The target was the bacterial ethyl tert-butyl ether degradation protein EthD.

Target sequence: MVKISILYPNSKGSRFDLSYYSQTHMPMAIDLLGTHTGFKGVSVEHGLGGATPGTEATYVAMCHYHFDAVESFMAAFTPHAAILQNDMQNYTDIEPVIQVNEVLISR

Starting minibinder sequence: QEITLDLTVYIEDFEDIEDLLEIAEEIAEEAVDEIEENGLDVDNLTIVFYYYEDGELKMGILFVWLRNGKKRIFYFIEGGKLKIRRIKR

Here is the predicted structure of the unmutated complex.
């Protein structure tokens, strides 16, 4: 089980349209990627703040795709890569940080 | 409606796997050059390269070229690594 994390760094002056991201982009991405049998789930998050009171979140928004393998994620993503990548300009000018994780515990 | 050209390349038993990413990038750039030089009506290009060794998928490389000129490469190596880099050419 792997988790593909897509993280949007919170930076001064950057644009991130949370409404479009959560109501248009991510629902489309889930519909497109969720057709692959290796798709196991996704979470979409808005950064609320840092660990120290009064500090901003490191990431303004993020999502985490759960797949049975990295190969499954790539197979699901590849046919839709152009559509999904082109859609980013509709909600952000932020270059996301992407990380692949092995899921050690999930409940 | 946007037109996307999708290509798949299968590579087997290649000796210098560390060079595969560079080779894939060169092939992809040549394809973009041909699209632009010949004025083809293509808005986006995706090329996926699958490298196999002994029938097992060892590496996958996805190249994406978008209408706005943006180019990105996504790749993985057996063992769960996925890397993304932006081509700045």
């Amino acid at each position: 089980m792997v988790k593909i994390s897509i993280l949007y760094p919170n930076s001064k002056g950057s644009r991130f349209d949370l409404s479009y991201y959560s109501q248009t982009h991510m629902p489309m991405a889930i519909d497109l990627l969720g057709t692959h049998t290796g798709f196991k789930g996704v979470s979409v998050e808005h950064g609320l703040g840092g660990a120290t009171p009064g500090t901003e979140a490191t990431y303004v928004a993020m999502c985490h795709y759960h797949f049975d393998a990295v190969e499954s994620f790539m197979a699901a993503f590849t046919p839709h890569a152009a559509i999904l990548q082109n859609d980013m300009q509709n909600y952000t000018d932020i270059e996301p940080v992407i990380q692949v994780n092995e899921v050690l515990i999930s409940r | 409606q946007e037109i996307t050209l999708d290509l798949t390349v299968y590579i087997e038993d290649f000796e210098d796997i560390e060079d595969l990413l560079e080779i894939a990038e060169e092939i992809a750039e040549e394809a973009v050059d041909e699209i632009e030089e010949n004025g083809l009506d293509v808005d986006n290009l995706t090329i996926v390269f699958y490298y196999y060794e002994d029938g097992e998928l060892k590496m996958g490389i996805l190249f994406v070229w978008l209408r706005n000129g943006k180019k990105r490469i996504f790749y993985f190596i057996e063992g769960g690594k996925l890397k993304i880099r932006r081509i700045k050419r």

All structures and outcomes were computed rather than measured, with each effect inferred by comparing predicted interfaces.

## Variant 1: L66P

L66P replaced a leucine on the binder's third strand that lay against target Ala82, Gln85 and Asn86. With this swap, the target was predicted to be held more weakly, and the starting sequence remained the working design. No reliable pose emerged. Proline lacks a backbone amide hydrogen and probably disrupted the strand.

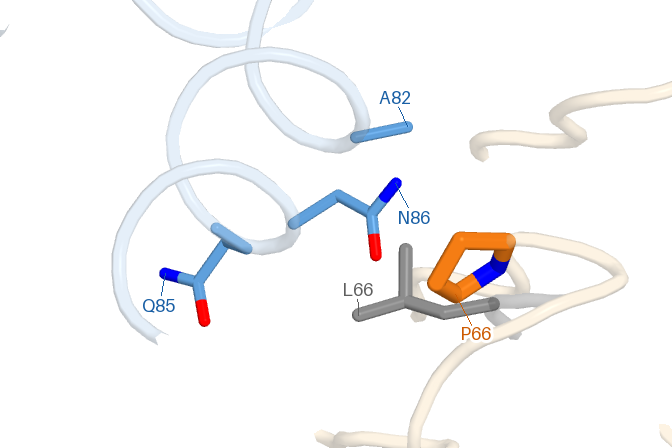
L66P near target Ala82, Gln85 and Asn86, with the old side chain in gray, the new one in orange and target residues in blue. The close-ups each come from a single predicted structure, whose polar contacts are dashed; some don't hold up in repeat predictions, and the text doesn't count them.

## Variant 2: G69Q

G69Q added a side chain at a binder loop position with no stable target contact. In silico, it raised affinity and was kept. Gln69 hydrogen-bonded to the backbone and side chain of target Asn86 and rested against Gln89. Its long amide side chain apparently reached polar partners unavailable to glycine. Binder Ile73 also gained contact with target Gln85.

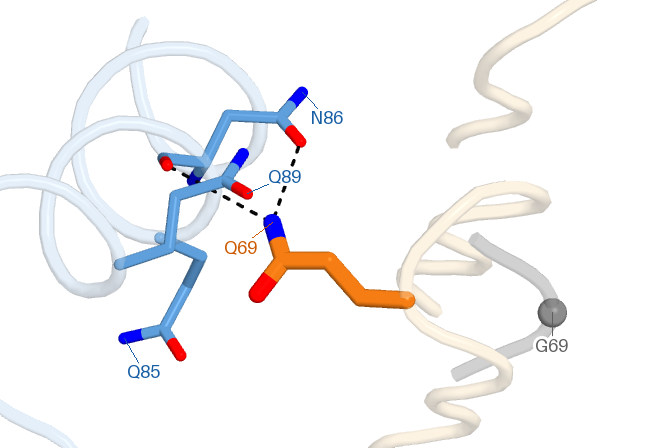
G69Q with target Gln85, Asn86 and Gln89.

## Variant 3: E2Q, Y75K

E2Q changed a binder loop residue hydrogen-bonded to target Asn86. Y75K replaced a fourth-strand tyrosine that contacted target Met74 and Phe77 and hydrogen-bonded to Gln85. Predicted binding was judged worse than that of the working design, and both swaps were dropped. The binder could not be placed with confidence. A charge beside hydrophobic residues was a plausible cause, although neither swap was tested alone.

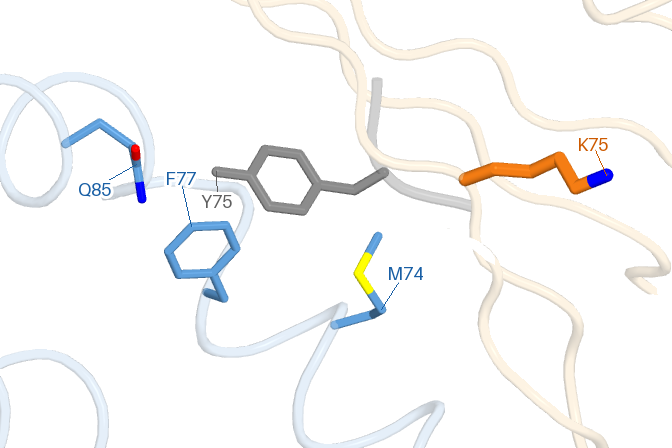
Y75K with target Met74, Phe77 and Gln85.

## Variant 4: I17M, T46V, D54N, I84V

I17M, in the binder's first helix, and D54N, in a loop, changed residues without steady target contacts. T46V replaced a second-strand residue grazing target Ala82, and I84V shortened a fifth-strand residue lying against target Ile98. Modelled engagement intensified, and all four were carried forward.

Val46 lightly touched target Thr78 and Ala82, Val84 only brushed target Ile98, and the other two remained out of contact. These small changes did not explain the gain.

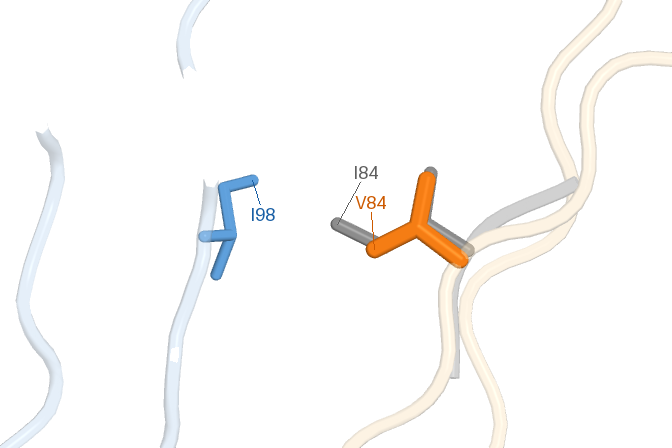
I84V beside target Ile98.

## Variant 5: M59H, V64I

M59H and V64I altered the binder's third strand, where Met59 lay against target Met74 and Ala75, and Val64 grazed target Ala81. After these swaps, the binder showed a loss in predicted affinity, and neither was kept. Ile64 met Ala81 more fully, but His59 had no stable contact. Losing the methionine's hydrophobic packing may have outweighed any benefit.

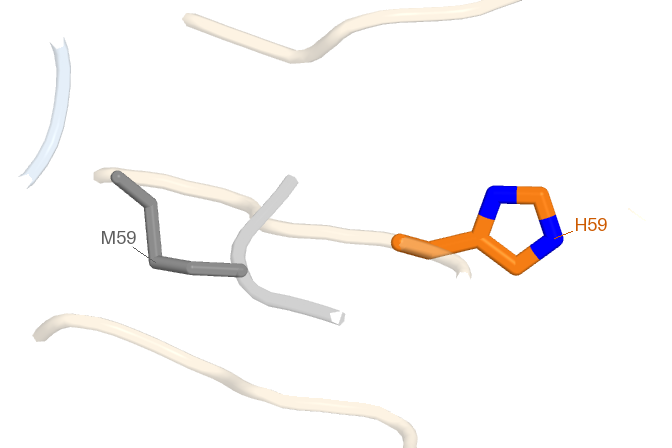
M59H, with no target residue near enough to be drawn.

## Variant 6: L66M, Q69T, Y75F

L66M replaced the leucine against target Ala82, Gln85 and Asn86, and Q69T the glutamine engaging target Asn86 and Gln89. Y75F removed the hydroxyl from the ring beside target Met74, Phe77 and Gln85. Had they been adopted, the target was expected to be held far more weakly, so the working design stood. No dependable pose was found, and the loss could not be assigned to any one swap.

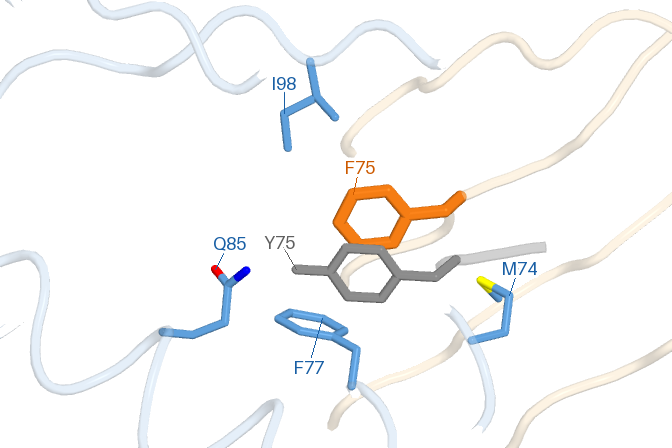
Y75F with target Met74, Phe77, Gln85 and Ile98.

## Variant 7: L66V, R86N

L66V shortened the same leucine, while R86N replaced the binder's fifth-strand arginine, which formed a salt bridge with target Glu95. In silico, the pair sharply lowered affinity and was discarded. The pose became uncertain. Reduced packing, loss of the charge pair, or both could have been responsible.

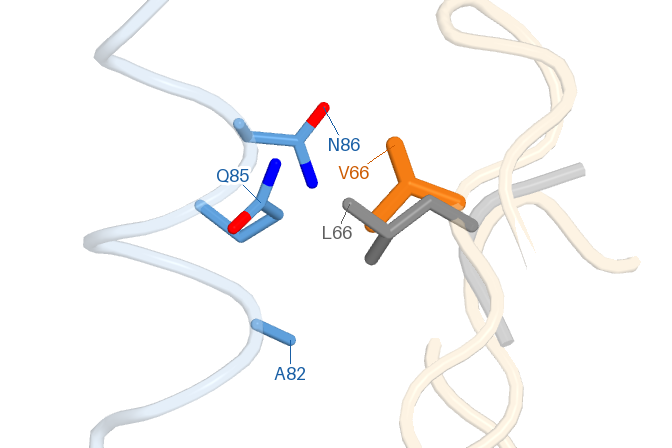
L66V with target Ala82, Gln85 and Asn86.

## Variant 8: K81Q

K81Q neutralized a lysine on the binder's fifth strand that just reached target Val70. Against the working design, predicted binding was judged better, and the swap was retained. Gln81 made no steady contact in this model, so the contacts offered no clear explanation. Removing a charge near a hydrophobic residue may have helped.

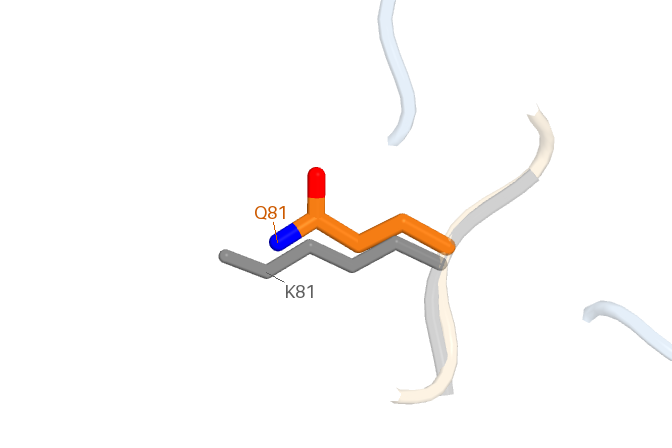
K81Q, with no target residue close enough to appear.

## Variant 9: E2L, Y75F

E2L replaced the binder loop glutamate, which by then only grazed target Asn86. Y75F changed the tyrosine that lay against target Met74, Phe77 and Gln85 and hydrogen-bonded to the last. Engagement was predicted to intensify, and both swaps entered the working design.

Leu2 settled against target Asn86, and Phe75 kept the ring's packing without the hydrogen bond. Binder Leu66 lost contact with target Ala82. The added packing at position 2 may have helped, but this variant did not separate the swaps.

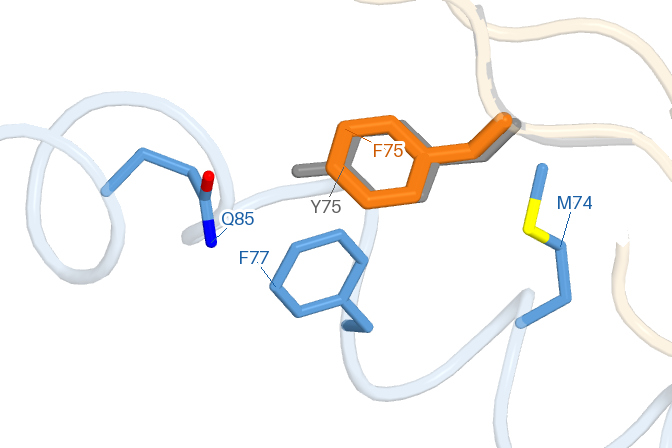
Y75F beside target Met74, Phe77 and Gln85.

## Variant 10: L82T, V84E, R86Y

L82T, V84E and R86Y changed fifth-strand binder residues that, respectively, contacted target Phe73, brushed Ile98 and paired with Glu95. The binder then showed a large loss in computed affinity, and the set was rejected.

The pose shifted, with Thr82 against target Val70, Glu84 against target Val100, and Tyr86 without a steady partner. The lost salt bridge and the polar groups facing hydrophobic residues were both plausible causes.

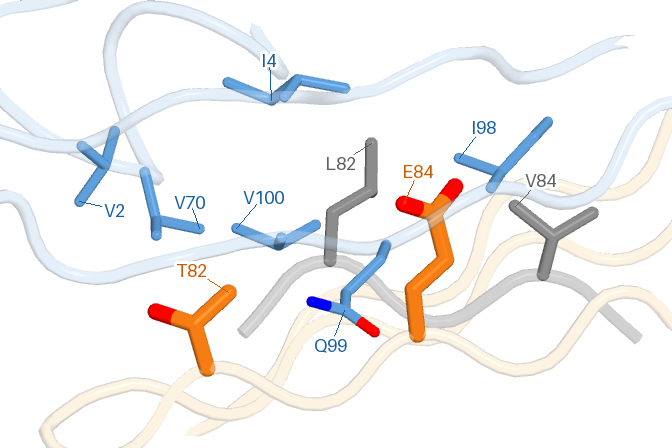
L82T and V84E with target residues including Val70, Ile98 and Val100.

## Variant 11: L66T, I73F

L66T replaced the leucine against target Gln85 and Asn86, and I73F enlarged a fourth-strand binder residue grazing target Gln85. With both in place, the target was predicted to be held far more weakly, and neither was adopted.

Thr66 hydrogen-bonded to both target residues and Phe73 leaned on Gln85. However, the binder moved, losing a hydrogen bond from Gln69 to target Asn86 and some packing against target Met74 and Ala75. The new bonds apparently did not compensate for this rearrangement.

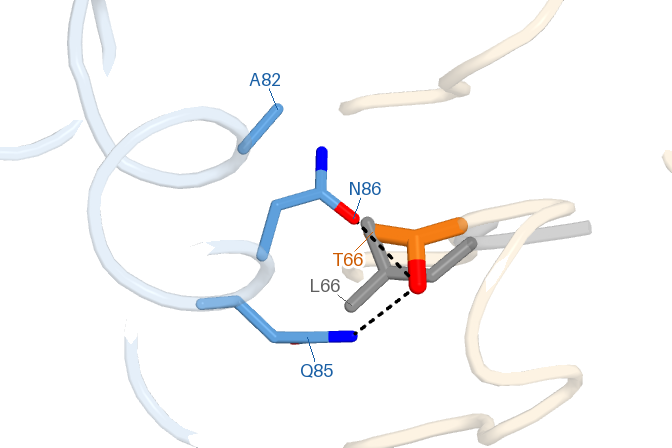
L66T with target Ala82, Gln85 and Asn86.

## Variant 12: I35V

I35V trimmed a residue in the binder's first helix that had no stable target contact. In silico, it greatly lowered affinity, so Ile35 stayed. No reliable pose was obtained. Interface contacts could not account for this, though the isoleucine may have supported the binder's own fold.

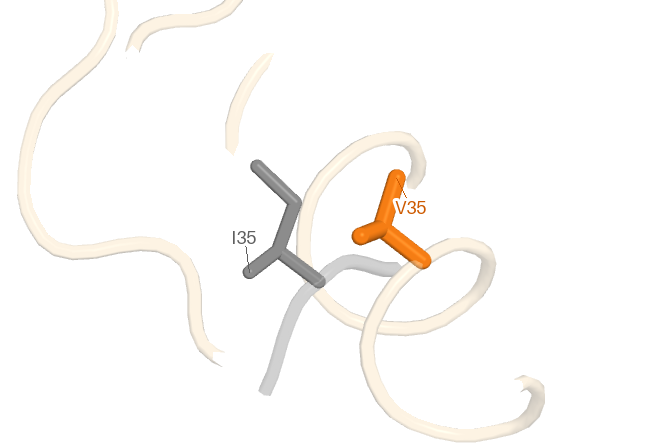
I35V, with no target residue within drawing range.

## Variant 13: I11V, F76W, R85K

I11V and R85K changed residues on the binder's first and fifth strands that lacked steady target contacts. F76W enlarged a fourth-strand ring that grazed target Met74. Modelled binding was judged better than that of the working design, and all three were kept.

Trp76 still only grazed Met74, and the other two made no contact. Elsewhere, binder Leu62, Val64 and Ile73 gained packing against target Met74, Ala82 and Gln85, respectively, while binder Met59 lost target Ala75. The benefit may therefore have been indirect.

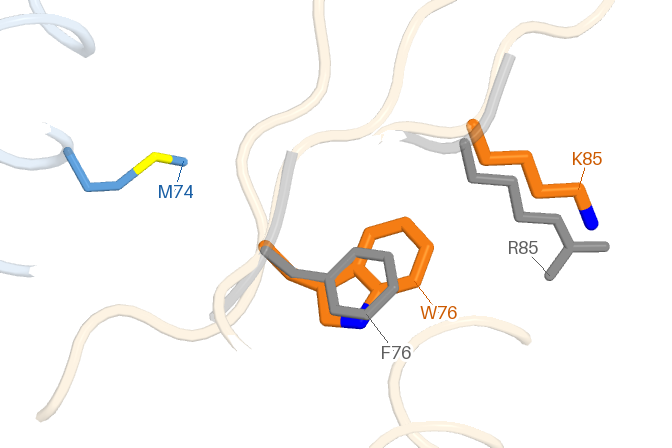
F76W and R85K with target Met74.

## Variant 14: F75Y

F75Y restored the hydroxyl to the binder ring lying against target Met74, Phe77 and Gln85. Predicted engagement remained about steady, and the working design kept Phe75. Tyr75 regained the hydrogen bond to Gln85, so the ring seemed to matter more than that bond. This also pointed to E2L as the likelier source of the gain in variant 9.

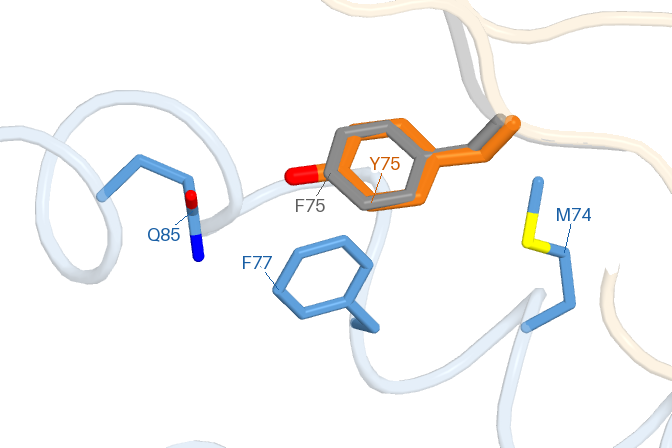
F75Y with target Met74, Phe77 and Gln85.

## Variant 15: Q69G, L82A

Q69G removed the binder side chain engaging target Asn86 and Gln89, and L82A truncated the leucine against target Phe73. After these swaps, computed affinity fell far below that of the working design, and both were dropped.

Gly69 made no stable contact, and binder Ala82 met target Val100 in a shifted pose. Binder Met59 and Leu62 both lost target Met74. Removing two separate anchors probably let the binder slip, although their shares were unresolved.

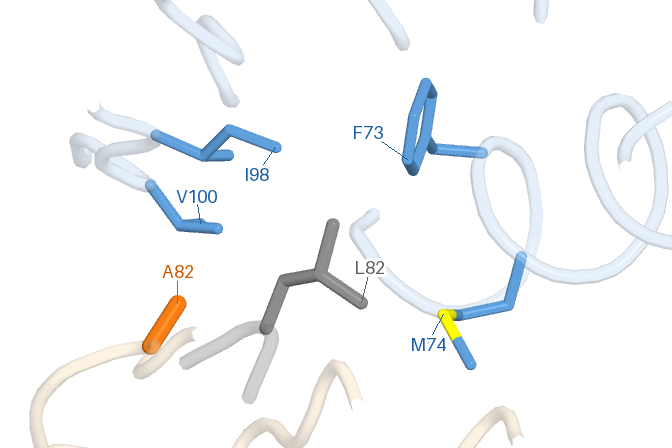
L82A with target Phe73, Met74, Ile98 and Val100.

## Variant 16: L2N, L62F

L2N changed the binder loop leucine, then grazing target Ala82. L62F enlarged a third-strand residue seated against target Met74, Phe77 and Thr78. Had the pair been adopted, a weaker hold on the target was expected, so it was set aside.

Asn2 brushed target Asn86, while Phe62 contacted target Thr78 and Ala81 but no longer Met74 or Phe77. Binder Ile73 and Phe75 also lost target Gln85. The ring may have been too bulky, though L2N could have contributed.

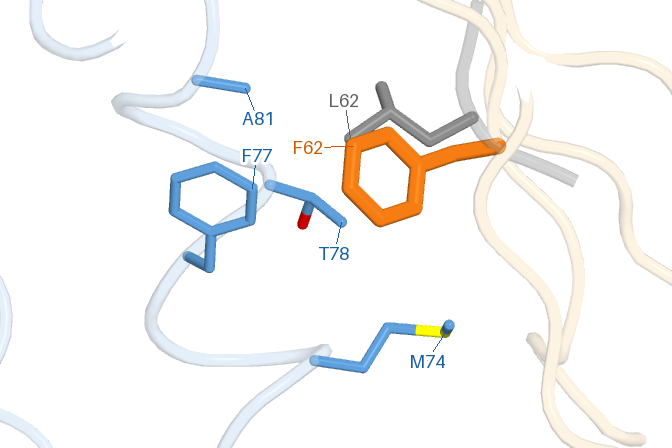
L62F with target Met74, Phe77, Thr78 and Ala81.

## Variant 17: M59Q, L62K

M59Q and L62K replaced third-strand binder residues that both contacted target Met74 and Thr78, with Leu62 also reaching Phe77. In silico, they lowered affinity steeply and were not kept. The complex could not be modelled with confidence. An amide and a charge were probably poor matches for this largely nonpolar surface.

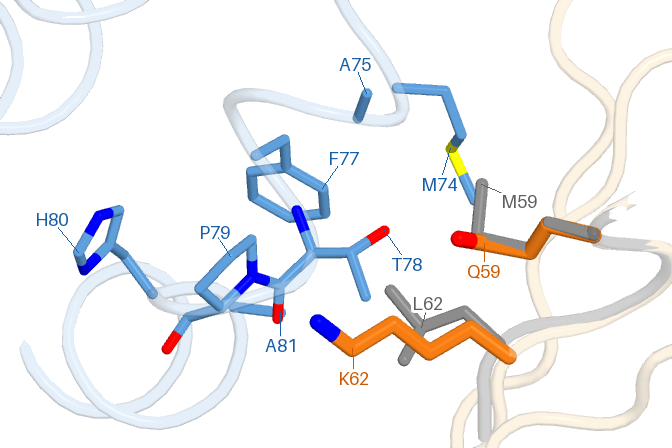
M59Q and L62K with target residues including Met74, Phe77 and Thr78.

## Variant 18: M59I, I61V

M59I replaced the methionine against target Met74 and Thr78, and I61V shortened a third-strand neighbor with no steady target contact. Predicted binding was judged better than that of the working design, and both were adopted.

Ile59 contacted target Met74, Ala75 and Thr78, binder Val48 gained packing against Thr78, and Val61 stayed out of contact. A branched hydrophobic residue may have fitted the target helix more closely, although an effect of I61V was not excluded.

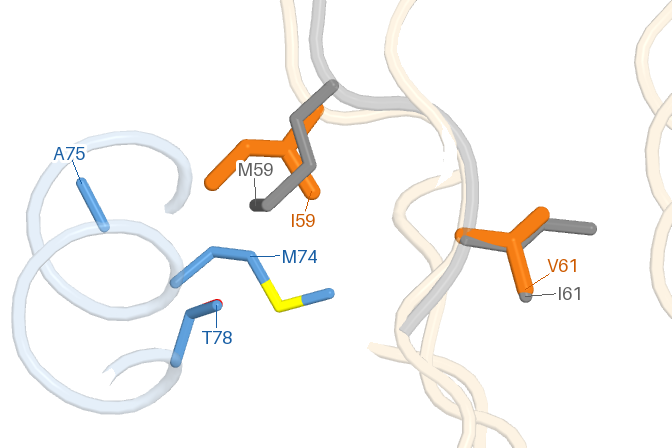
M59I and I61V with target Met74, Ala75 and Thr78.

## Final design

Variant 18 was the best design overall, with a confidently modelled interface and far better predicted binding than the start. It carried E2L, I11V, I17M, T46V, D54N, M59I, I61V, G69Q, Y75F, F76W, K81Q, I84V and R85K.

Final sequence: QLITLDLTVYVEDFEDMEDLLEIAEEIAEEAVDEIEENGLDVDNLVIVFYYYENGELKIGVLFVWLRNQKKRIFFWIEGGQLKVKRIKR

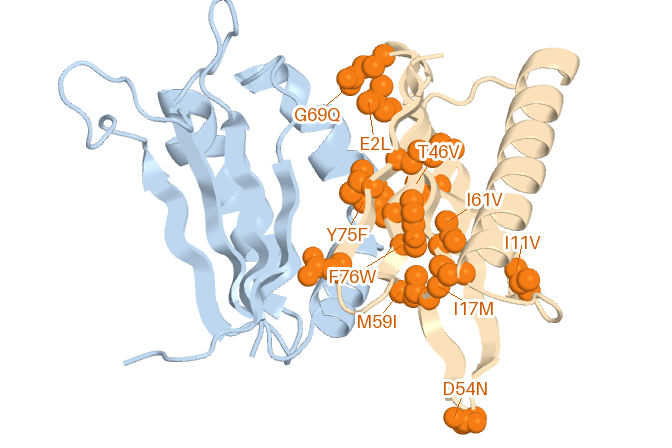
The final complex, with the target in pale blue, the binder in pale orange and side chains that differ from the start as orange spheres.

## What the predictions favored

The predictions favored hydrophobic cover for the target's helical surface from Val70 to Ala82. On the binder, this meant isoleucine at 59, leucine at 62 and 82, and either phenylalanine or tyrosine at 75, with further packing from Val48, Val64 and Ile77.

Around target Gln85, Asn86 and Gln89, they favored packing by binder Leu66 and Ile73, together with a glutamine at 69 that joined Asn44 in hydrogen-bonding to target Asn86. On the binder's fifth strand, Arg86 retained its salt bridge with target Glu95, and Gln81 hydrogen-bonded to the backbone of target Val100 in the final model.

The predictions disfavored proline at binder position 66 and valine at 35, even though the latter position lay outside the interface. On the less direct evidence of combined swaps, they also argued against polar or charged residues at 59, 62 and 82, lysine at 75, phenylalanine at 62, alanine at 82, and other replacements of Leu66, Gln69 or Arg86.